Minibinder mutations against a Terrabacteria cysteine hydrolase

The binder covers a patch on a cysteine hydrolase from the Terrabacteria group. A helix bearing methionine, alanine and leucine side chains forms a largely nonpolar surface, bordered by loops and several charged residues. The starting design is an 84-residue helical minibinder that meets this patch with its first two helices.

Target sequence: MARKRVALLVIDMQNDFVGPAPVMKCEGGRDIIPRVIEVVRAARQAGVPVIHVIQEHRRQLVDFGRELDVSPVHCVEGTPGARPVEGLEPEGDDFVVIKRRFSGFLHTDLDLLLKGLGVERLIITGVATDGCVRATAVDAHQLGYRVSVVGDCVAGATMERHAGALLSLATLQPEGVIDQKRAEEILKE

Starting binder sequence: MSKEEKAEQLVSVVIIVLKEKHPKALIAAIKLVKNHMKKHGSSEFLEEILELIEKRADDPDAMTFEELIEKVEELLEKHKEENQ

A model of the two together, with the target as the first chain:
């Protein structure tokens, strides 16, 4: 079978961001969960690699960098807050990449994994539009990937920050921001 | 990108924001359009988009979110056809 040149990233869909009582709440974050589930299902059915990019900090709290200057402790290993939300647990042949910074690429093996998979294009979902999604999308662009952020499958810290981040991301590349329908079309190609 | 293509890109993002169907999405969308008009200039197209969003924001009974989104989509498609 031909290798897929597309991968789906699912970024930080974890209880501390989008669960029922998140310490790092994203406005509308719970509303995107069903839509992200649909896109993940479409990717699996099309044989497109699904990569869960998971924020997970060590119990010793030594790997937050400057984040704790402005944010509460979150996504600590072994806590319920670090777990993916119900319905978005990694399954089967899904990949997991653990990150300790905003970008899914910084200090991780994501680029190595994508190169090993022969991936050239990233479809990006998750949270936060104005944080980890943005940082990951910009890094992907800088590394030479085609990038499409699924605008109705991402959520920001606030609606205003989400909207501003989407506009910024739309300027990175053609189809830098797409909707769920377009994402599912790309996955099936 | 041309001025017309920049406006179309903006409105495509606005449509995605409006699909959250939330009052804060109306506020965010208005800010996006107004900031774009301030930076890149106004047009009849952008003024019509802004007027629709503000009408819905000022009076929730004027139209549903679905009706607002459909009207904005129609204006965008018309603009694209006129500038092909």
């Amino acid at each position: 079978m031909a290798r897929k040149r597309v991968a789906l990233l699912v970024i930080d869909m974890q209880n501390d961001f989008v669960g029922p009582a998140p310490v790092m709440k994203c406005e509308g974050g719970r509303d995107i969960i069903p839509r992200v589930i649909e896109v993940v299902r479409a990717a699996r059915q099309a044989g497109v690699p699904v990569i869960h990019v998971i924020q997970e900090h060590r119990r010793q709290l030594v790997d937050f960098g400057r984040e704790l200057d402005v944010s509460p402790v979150h996504c600590v290993e072994g806590t319920p807050g670090a777990r993916p939300v119900e319905g978005l647990e990694p399954e089967g042949d899904d990949f997991v990449v653990i990150k300790r910074r905003f970008s899914g690429f910084l200090h991780t093996d994501l680029d190595l994994l994508l190169k090993g998979l022969g991936v050239e294009r990233l479809i990006i979902t998750g949270v936060a539009t104005d944080g980890c999604v943005r940082a990951t999308a910009v890094d992907a662009h800088q590394l030479g990937y085609r990038v499409s952020v699924v605008g109705d499958c991402v959520a920001g810290a606030t609606m205003e920050r989400h909207a501003g981040a989407l506009l910024s991301l739309a300027t990175l590349q053609p189809e830098g921001v797409i909707d769920q329908k377009r994402a599912e079309e790309i996955l099936k190609e | 990108m041309s001025k017309e293509e920049k406006a179309e890109q903006l409105v495509s993002v606005v449509i995605i924001v409006l699909k959250e169907k939330h009052p804060k999405a109306l506020i965010a969308a208005i800010k996006l359009v107004k900031n774009h008009m301030k930076k890149h200039g106004s047009s009849e197209f952008l003024e019509e988009i802004l007027e629709l969003i503000e009408k819905r924001a000022d009076d929730p009974d004027a139209m549903t979110f679905e009706e607002l989104i459909e009207k904005v989509e129609e204006l965008l498609e018309k603009h694209k056809e006129e500038n092909q």

All structures and outcomes here are computed, and none comes from an assay. Each mutant is built on the incumbent, the best design up to that point, and compared with it. Mutations are always in the binder.

1. Ile16His/Ala28Leu is expected to weaken the complex greatly. In the incumbent, Ile16 on helix 1 rests against target Gly151, and Ala28 on helix 2 against target Met159. The mutant has no reliably predicted binding mode. A polar histidine may suit the first contact poorly, or leucine may crowd the second, but the two effects cannot be separated.

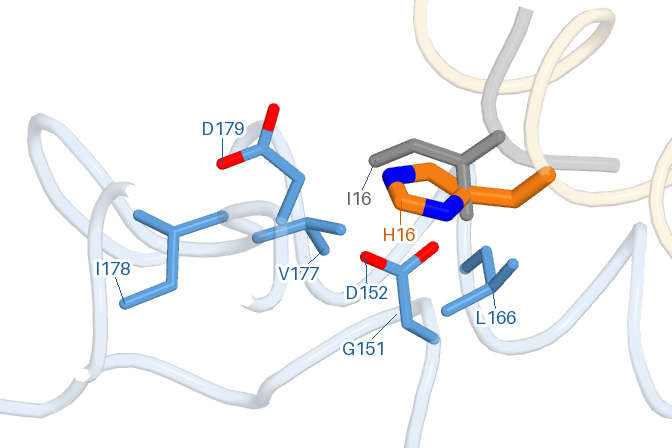
Ile16His near target Gly151, Val177 and Ile178, with the old side chain in gray, the new one in orange and target residues in blue. In every panel, a dashed line is a polar contact in that particular model; the text follows the consensus of the predictions, so the two can differ.

2. Glu20Asp/Lys31Tyr strongly destabilizes the modelled complex. Glu20 on helix 1 forms a salt bridge with target Arg35 and touches Met159, though it also lies near the like-charged target Asp31. Binder Lys31 on helix 2 pairs with target Glu160. No dependable pose emerges. Aspartate has a shorter reach and tyrosine has no positive charge, so both salt bridges are plausibly at risk.

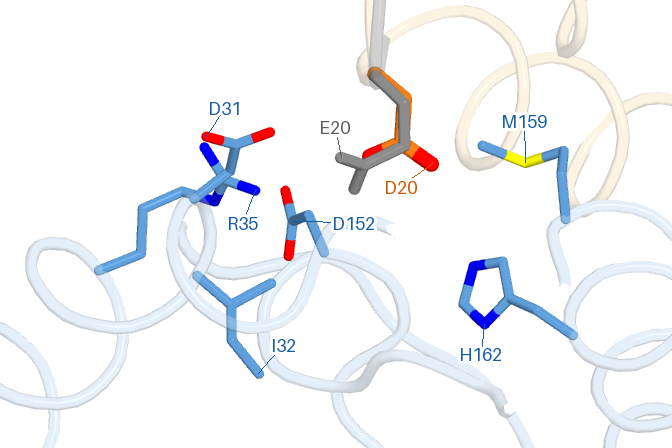
Glu20Asp near target Asp31, Arg35 and Met159.

3. Val17Ile/Lys24Ala is predicted to be highly detrimental. Val17 on helix 1 sits against target Ala163, while Lys24 on helix 2 bridges to target Glu27 and lies against Met159. The mutant cannot be placed with confidence. Alanine lacks the lysine's charge and length, and isoleucine may be too large for the space over Ala163.

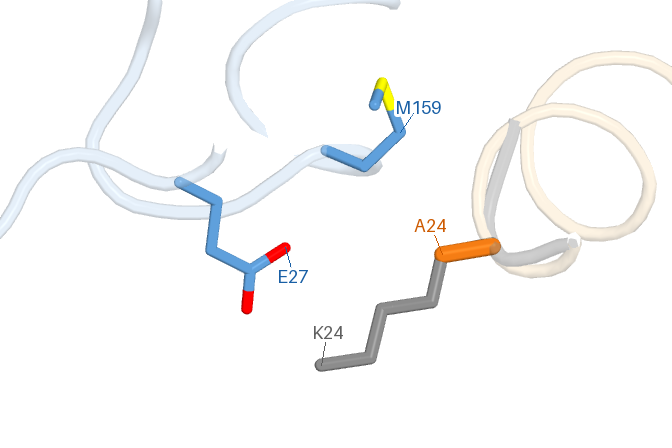
Lys24Ala near target Glu27 and Met159, with the mutant laid onto the earlier design's pose.

4. Gln9Glu/Lys31Ile likely disfavors complex formation by a wide margin. Gln9 on helix 1 touches target Ala170 and hydrogen-bonds to its backbone. The mutant's position on the target is uncertain. Glutamate would put a charge against that alanine, and isoleucine cannot replace the salt bridge from Lys31 to target Glu160. Either could account for the loss.

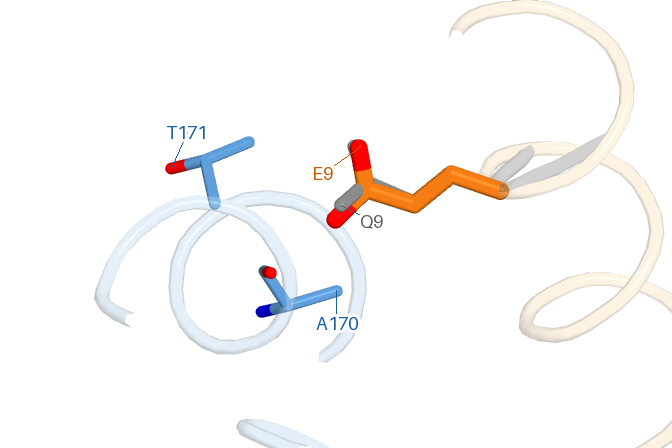
Gln9Glu near target Ala170 and Thr171, with the mutant superimposed on the earlier design's pose.

5. Predicted binding after Gln9Ile/Ile49Val is stronger. Ile9 gives up the backbone hydrogen bond but stays against target Ala170, whose methyl group may favor a nonpolar neighbor. Position 49, on helix 3, makes no consistent target contact with either side chain, although an effect through the binder's fold is possible. This mutant becomes the incumbent, and both mutations carry forward.

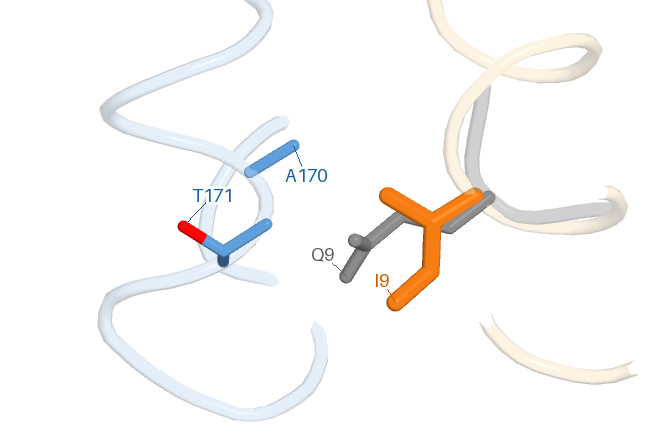
Gln9Ile beside target Ala170 and Thr171.

6. The Val13Leu/Leu32Glu mutant is predicted to be a much worse binder than the incumbent. Val13 on helix 1 meets target Leu166 and Leu167, and Leu32 on helix 2 covers target Ala163 and Leu167. The mutant yields no trustworthy pose. Burying a glutamate against this nonpolar surface would be costly, and the longer side chain at position 13 may also fit badly.

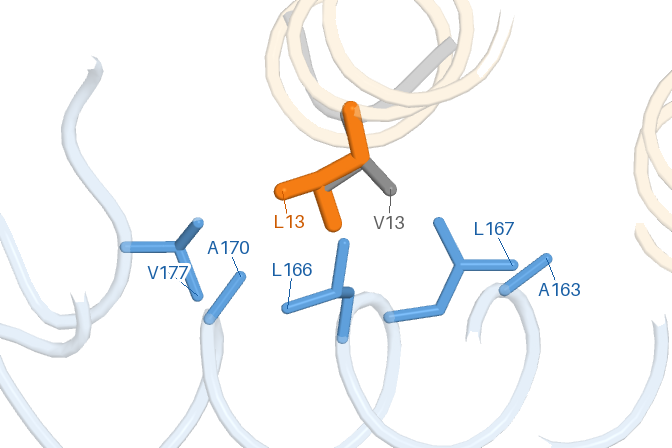
Val13Leu near target Leu166, Leu167 and Ala170.

7. Val13Ile/Lys31Glu is expected to weaken the complex sharply. Ile13 keeps the contacts with target Leu166 and Leu167 and adds Ala170 and Val177. Glu31, however, loses the lysine's salt bridge to target Glu160 and has no lasting contact with the target. The charge reversal is the likelier cause, though the extra contacts at position 13 could reflect crowding.

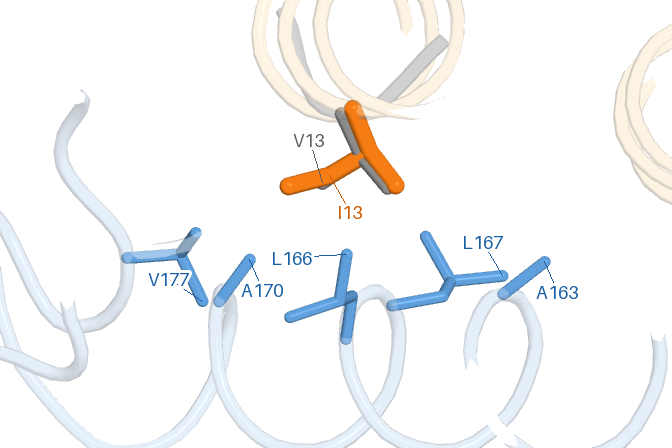
Val13Ile among target Leu166, Leu167, Ala170 and Val177.

8. Lys19Glu/Glu20Asp greatly destabilizes the predicted complex. Lys19 on helix 1 pairs with target Asp179, whereas Glu19 makes no stable contact. Asp20 still touches target Met159 and no longer sits close to Asp31, but it loses the bridge to Arg35. Two salt bridges disappear with nothing to replace them, which probably explains the drop.

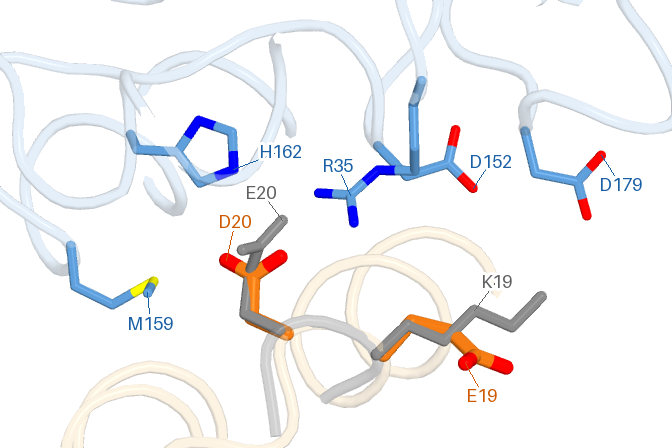
Lys19Glu and Glu20Asp near target Arg35, Met159 and Asp179.

9. The computed verdict on Val13Trp/Lys24Asn is strongly detrimental. No clear binding mode is found. Tryptophan is far bulkier than the valine that fits against target Leu166 and Leu167, and it may hold the helices apart. Asparagine, being short and neutral, cannot reproduce the salt bridge from Lys24 to target Glu27.

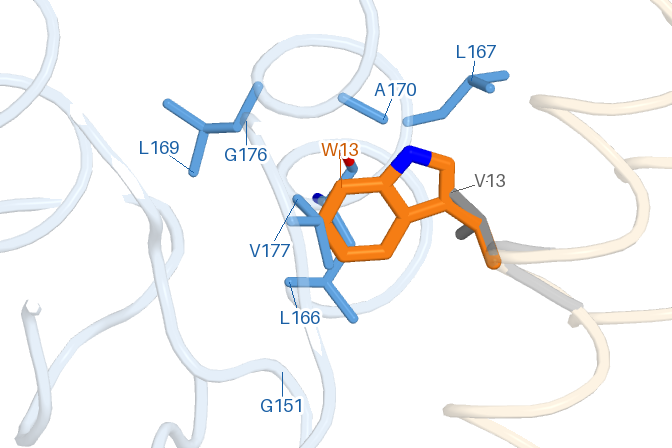
Val13Trp near target Leu166, Leu167 and Val177, with the mutant laid onto the earlier design's pose.

10. Ile9Gln/Leu75Ile likely disfavors complex formation. The restored Gln9 regains its hydrogen bond to the backbone of target Ala170 and touches both Ala170 and Thr171, so the contacts alone do not explain the decline. Position 75, on helix 4, has no regular target contact before or after. Together with mutant 5, this suggests that isoleucine suits position 9 better than glutamine, although each comparison includes a second mutation.

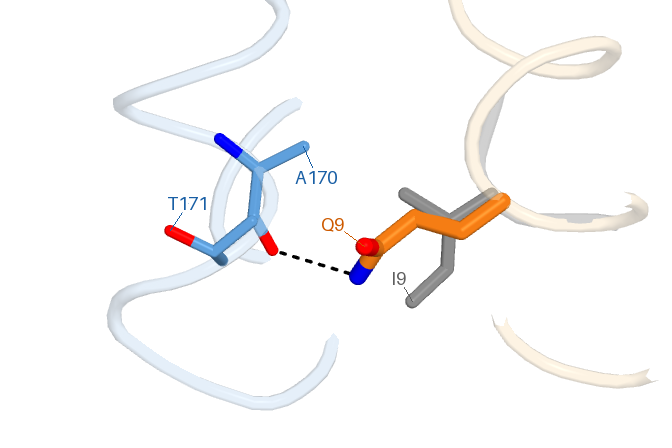
Ile9Gln beside target Ala170 and Thr171.

11. Binding after Val17Ala/Leu32Phe is predicted to be far weaker. Both positions contact target Ala163 in the incumbent, and Leu32 also reaches Leu167. The mutant has no well-defined pose. Alanine may leave a gap where phenylalanine adds awkward bulk, which suggests that nonpolar character alone is not enough here.

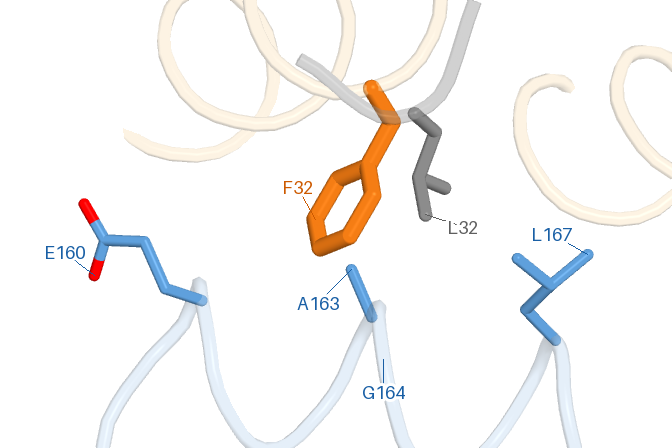
Leu32Phe near target Glu160, Ala163 and Leu167.

12. The Glu20Ser/His22Arg mutant is predicted to be a better binder than the incumbent. Ser20 loses the salt bridge to target Arg35 and only grazes Met159, but it also removes a negative charge from beside target Asp31. In the loop between helices 1 and 2, His22 has no persistent target contact, whereas Arg22 bridges to Asp31 and lies against Met159. The pair appears to exchange repulsion for attraction at Asp31, though neither mutation is tested alone. Both carry forward in the new incumbent.

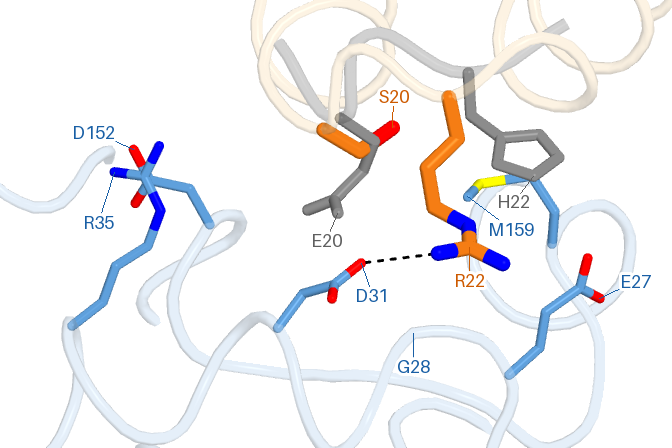
Glu20Ser and His22Arg near target Asp31, Arg35 and Met159.

13. Val17Tyr/Leu32Met is expected to weaken the complex severely. The mutant cannot be confidently positioned. Tyrosine puts a large ring where valine sits directly against target Ala163, so a clash is plausible. Methionine remains nonpolar but may not match the branched shape of Leu32 against target Ala163 and Leu167.

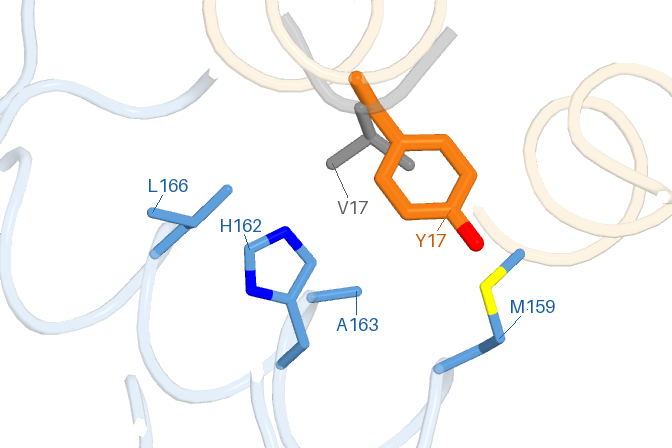
Val17Tyr near target Met159, Ala163 and Leu166.

14. Lys24Phe/Leu32Lys heavily destabilizes the modelled complex. In the incumbent, Lys24 lies along target Glu27 and Met159 and forms a salt bridge with the glutamate. No reliable pose remains after the mutations. They remove a charge that has a partner and add one over target Ala163 and Leu167, and both changes are probably unfavorable.

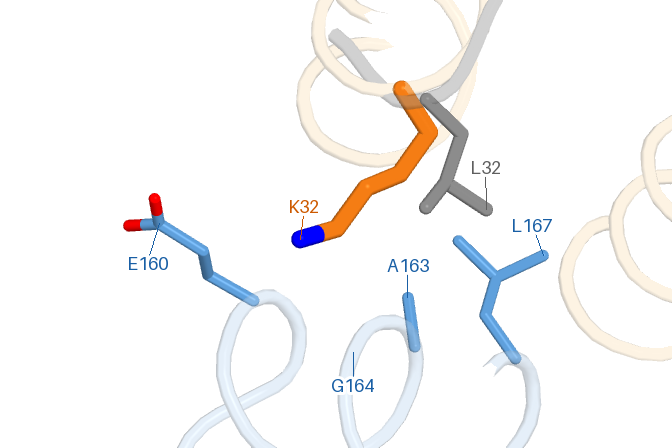
Leu32Lys near target Glu160, Ala163 and Leu167.

15. Val13Phe/Val17Ile is computed to be very detrimental. Both valines, one helical turn apart, are enlarged where they face target Ala163, Leu166 and Leu167. The binding mode becomes uncertain. As with the other bulkier replacements at these positions, the added volume may keep helix 1 from seating against the target.

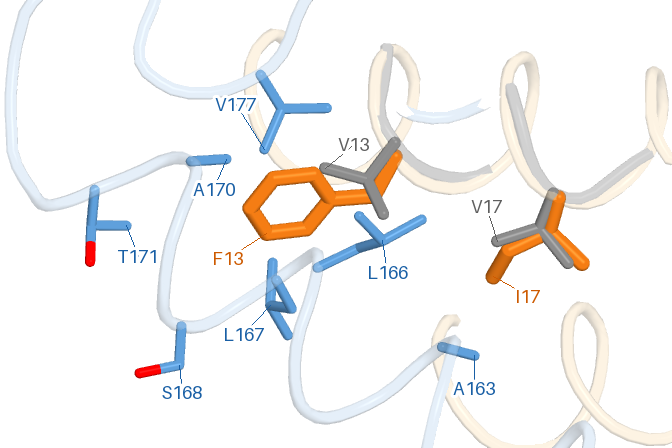
Val13Phe and Val17Ile near target Ala163, Leu166 and Leu167, with the mutant superimposed on the earlier design's pose.

The best design overall is mutant 12, which carries Gln9Ile/Glu20Ser/His22Arg/Ile49Val relative to the start. It is predicted to bind far better than the starting design, and its interface is modelled with confidence.

Final binder sequence: MSKEEKAEILVSVVIIVLKSKRPKALIAAIKLVKNHMKKHGSSEFLEEVLELIEKRADDPDAMTFEELIEKVEELLEKHKEENQ

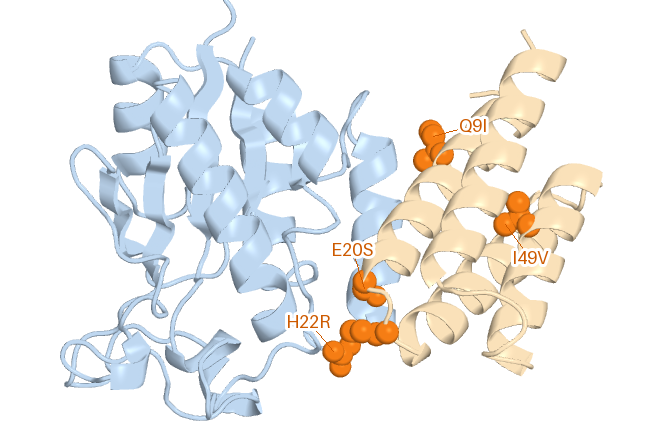
The whole final complex, with the target in pale blue, the binder in pale orange and the side chains that differ from the start as orange spheres.

For this target, the predictions favor a closely fitted nonpolar center. Binder Ile9 meets target Ala170, while Leu10, Val13, Val17 and Leu32 together cover target Ala163, Leu166 and Leu167. Binder Ile16 rests on target Gly151, Val177 and Ile178, and the small Ala25 and Ala28 lie against target Met159.

Around that center, the predictions favor long, positively charged side chains facing the target's acidic residues. Binder Lys19 pairs with Asp179, Arg22 with Asp31, Lys24 with Glu27 and Lys31 with Glu160. A small, neutral residue at binder position 20 works alongside Arg22.

The changes to avoid are extra bulk at binder positions 13 and 17, charge at position 32, and loss or reversal of the paired lysines. Even nonpolar replacements at positions 17 and 32 appear only in mutants with much weaker predicted binding. Every mutant changes two residues, so these preferences for single positions remain inferences.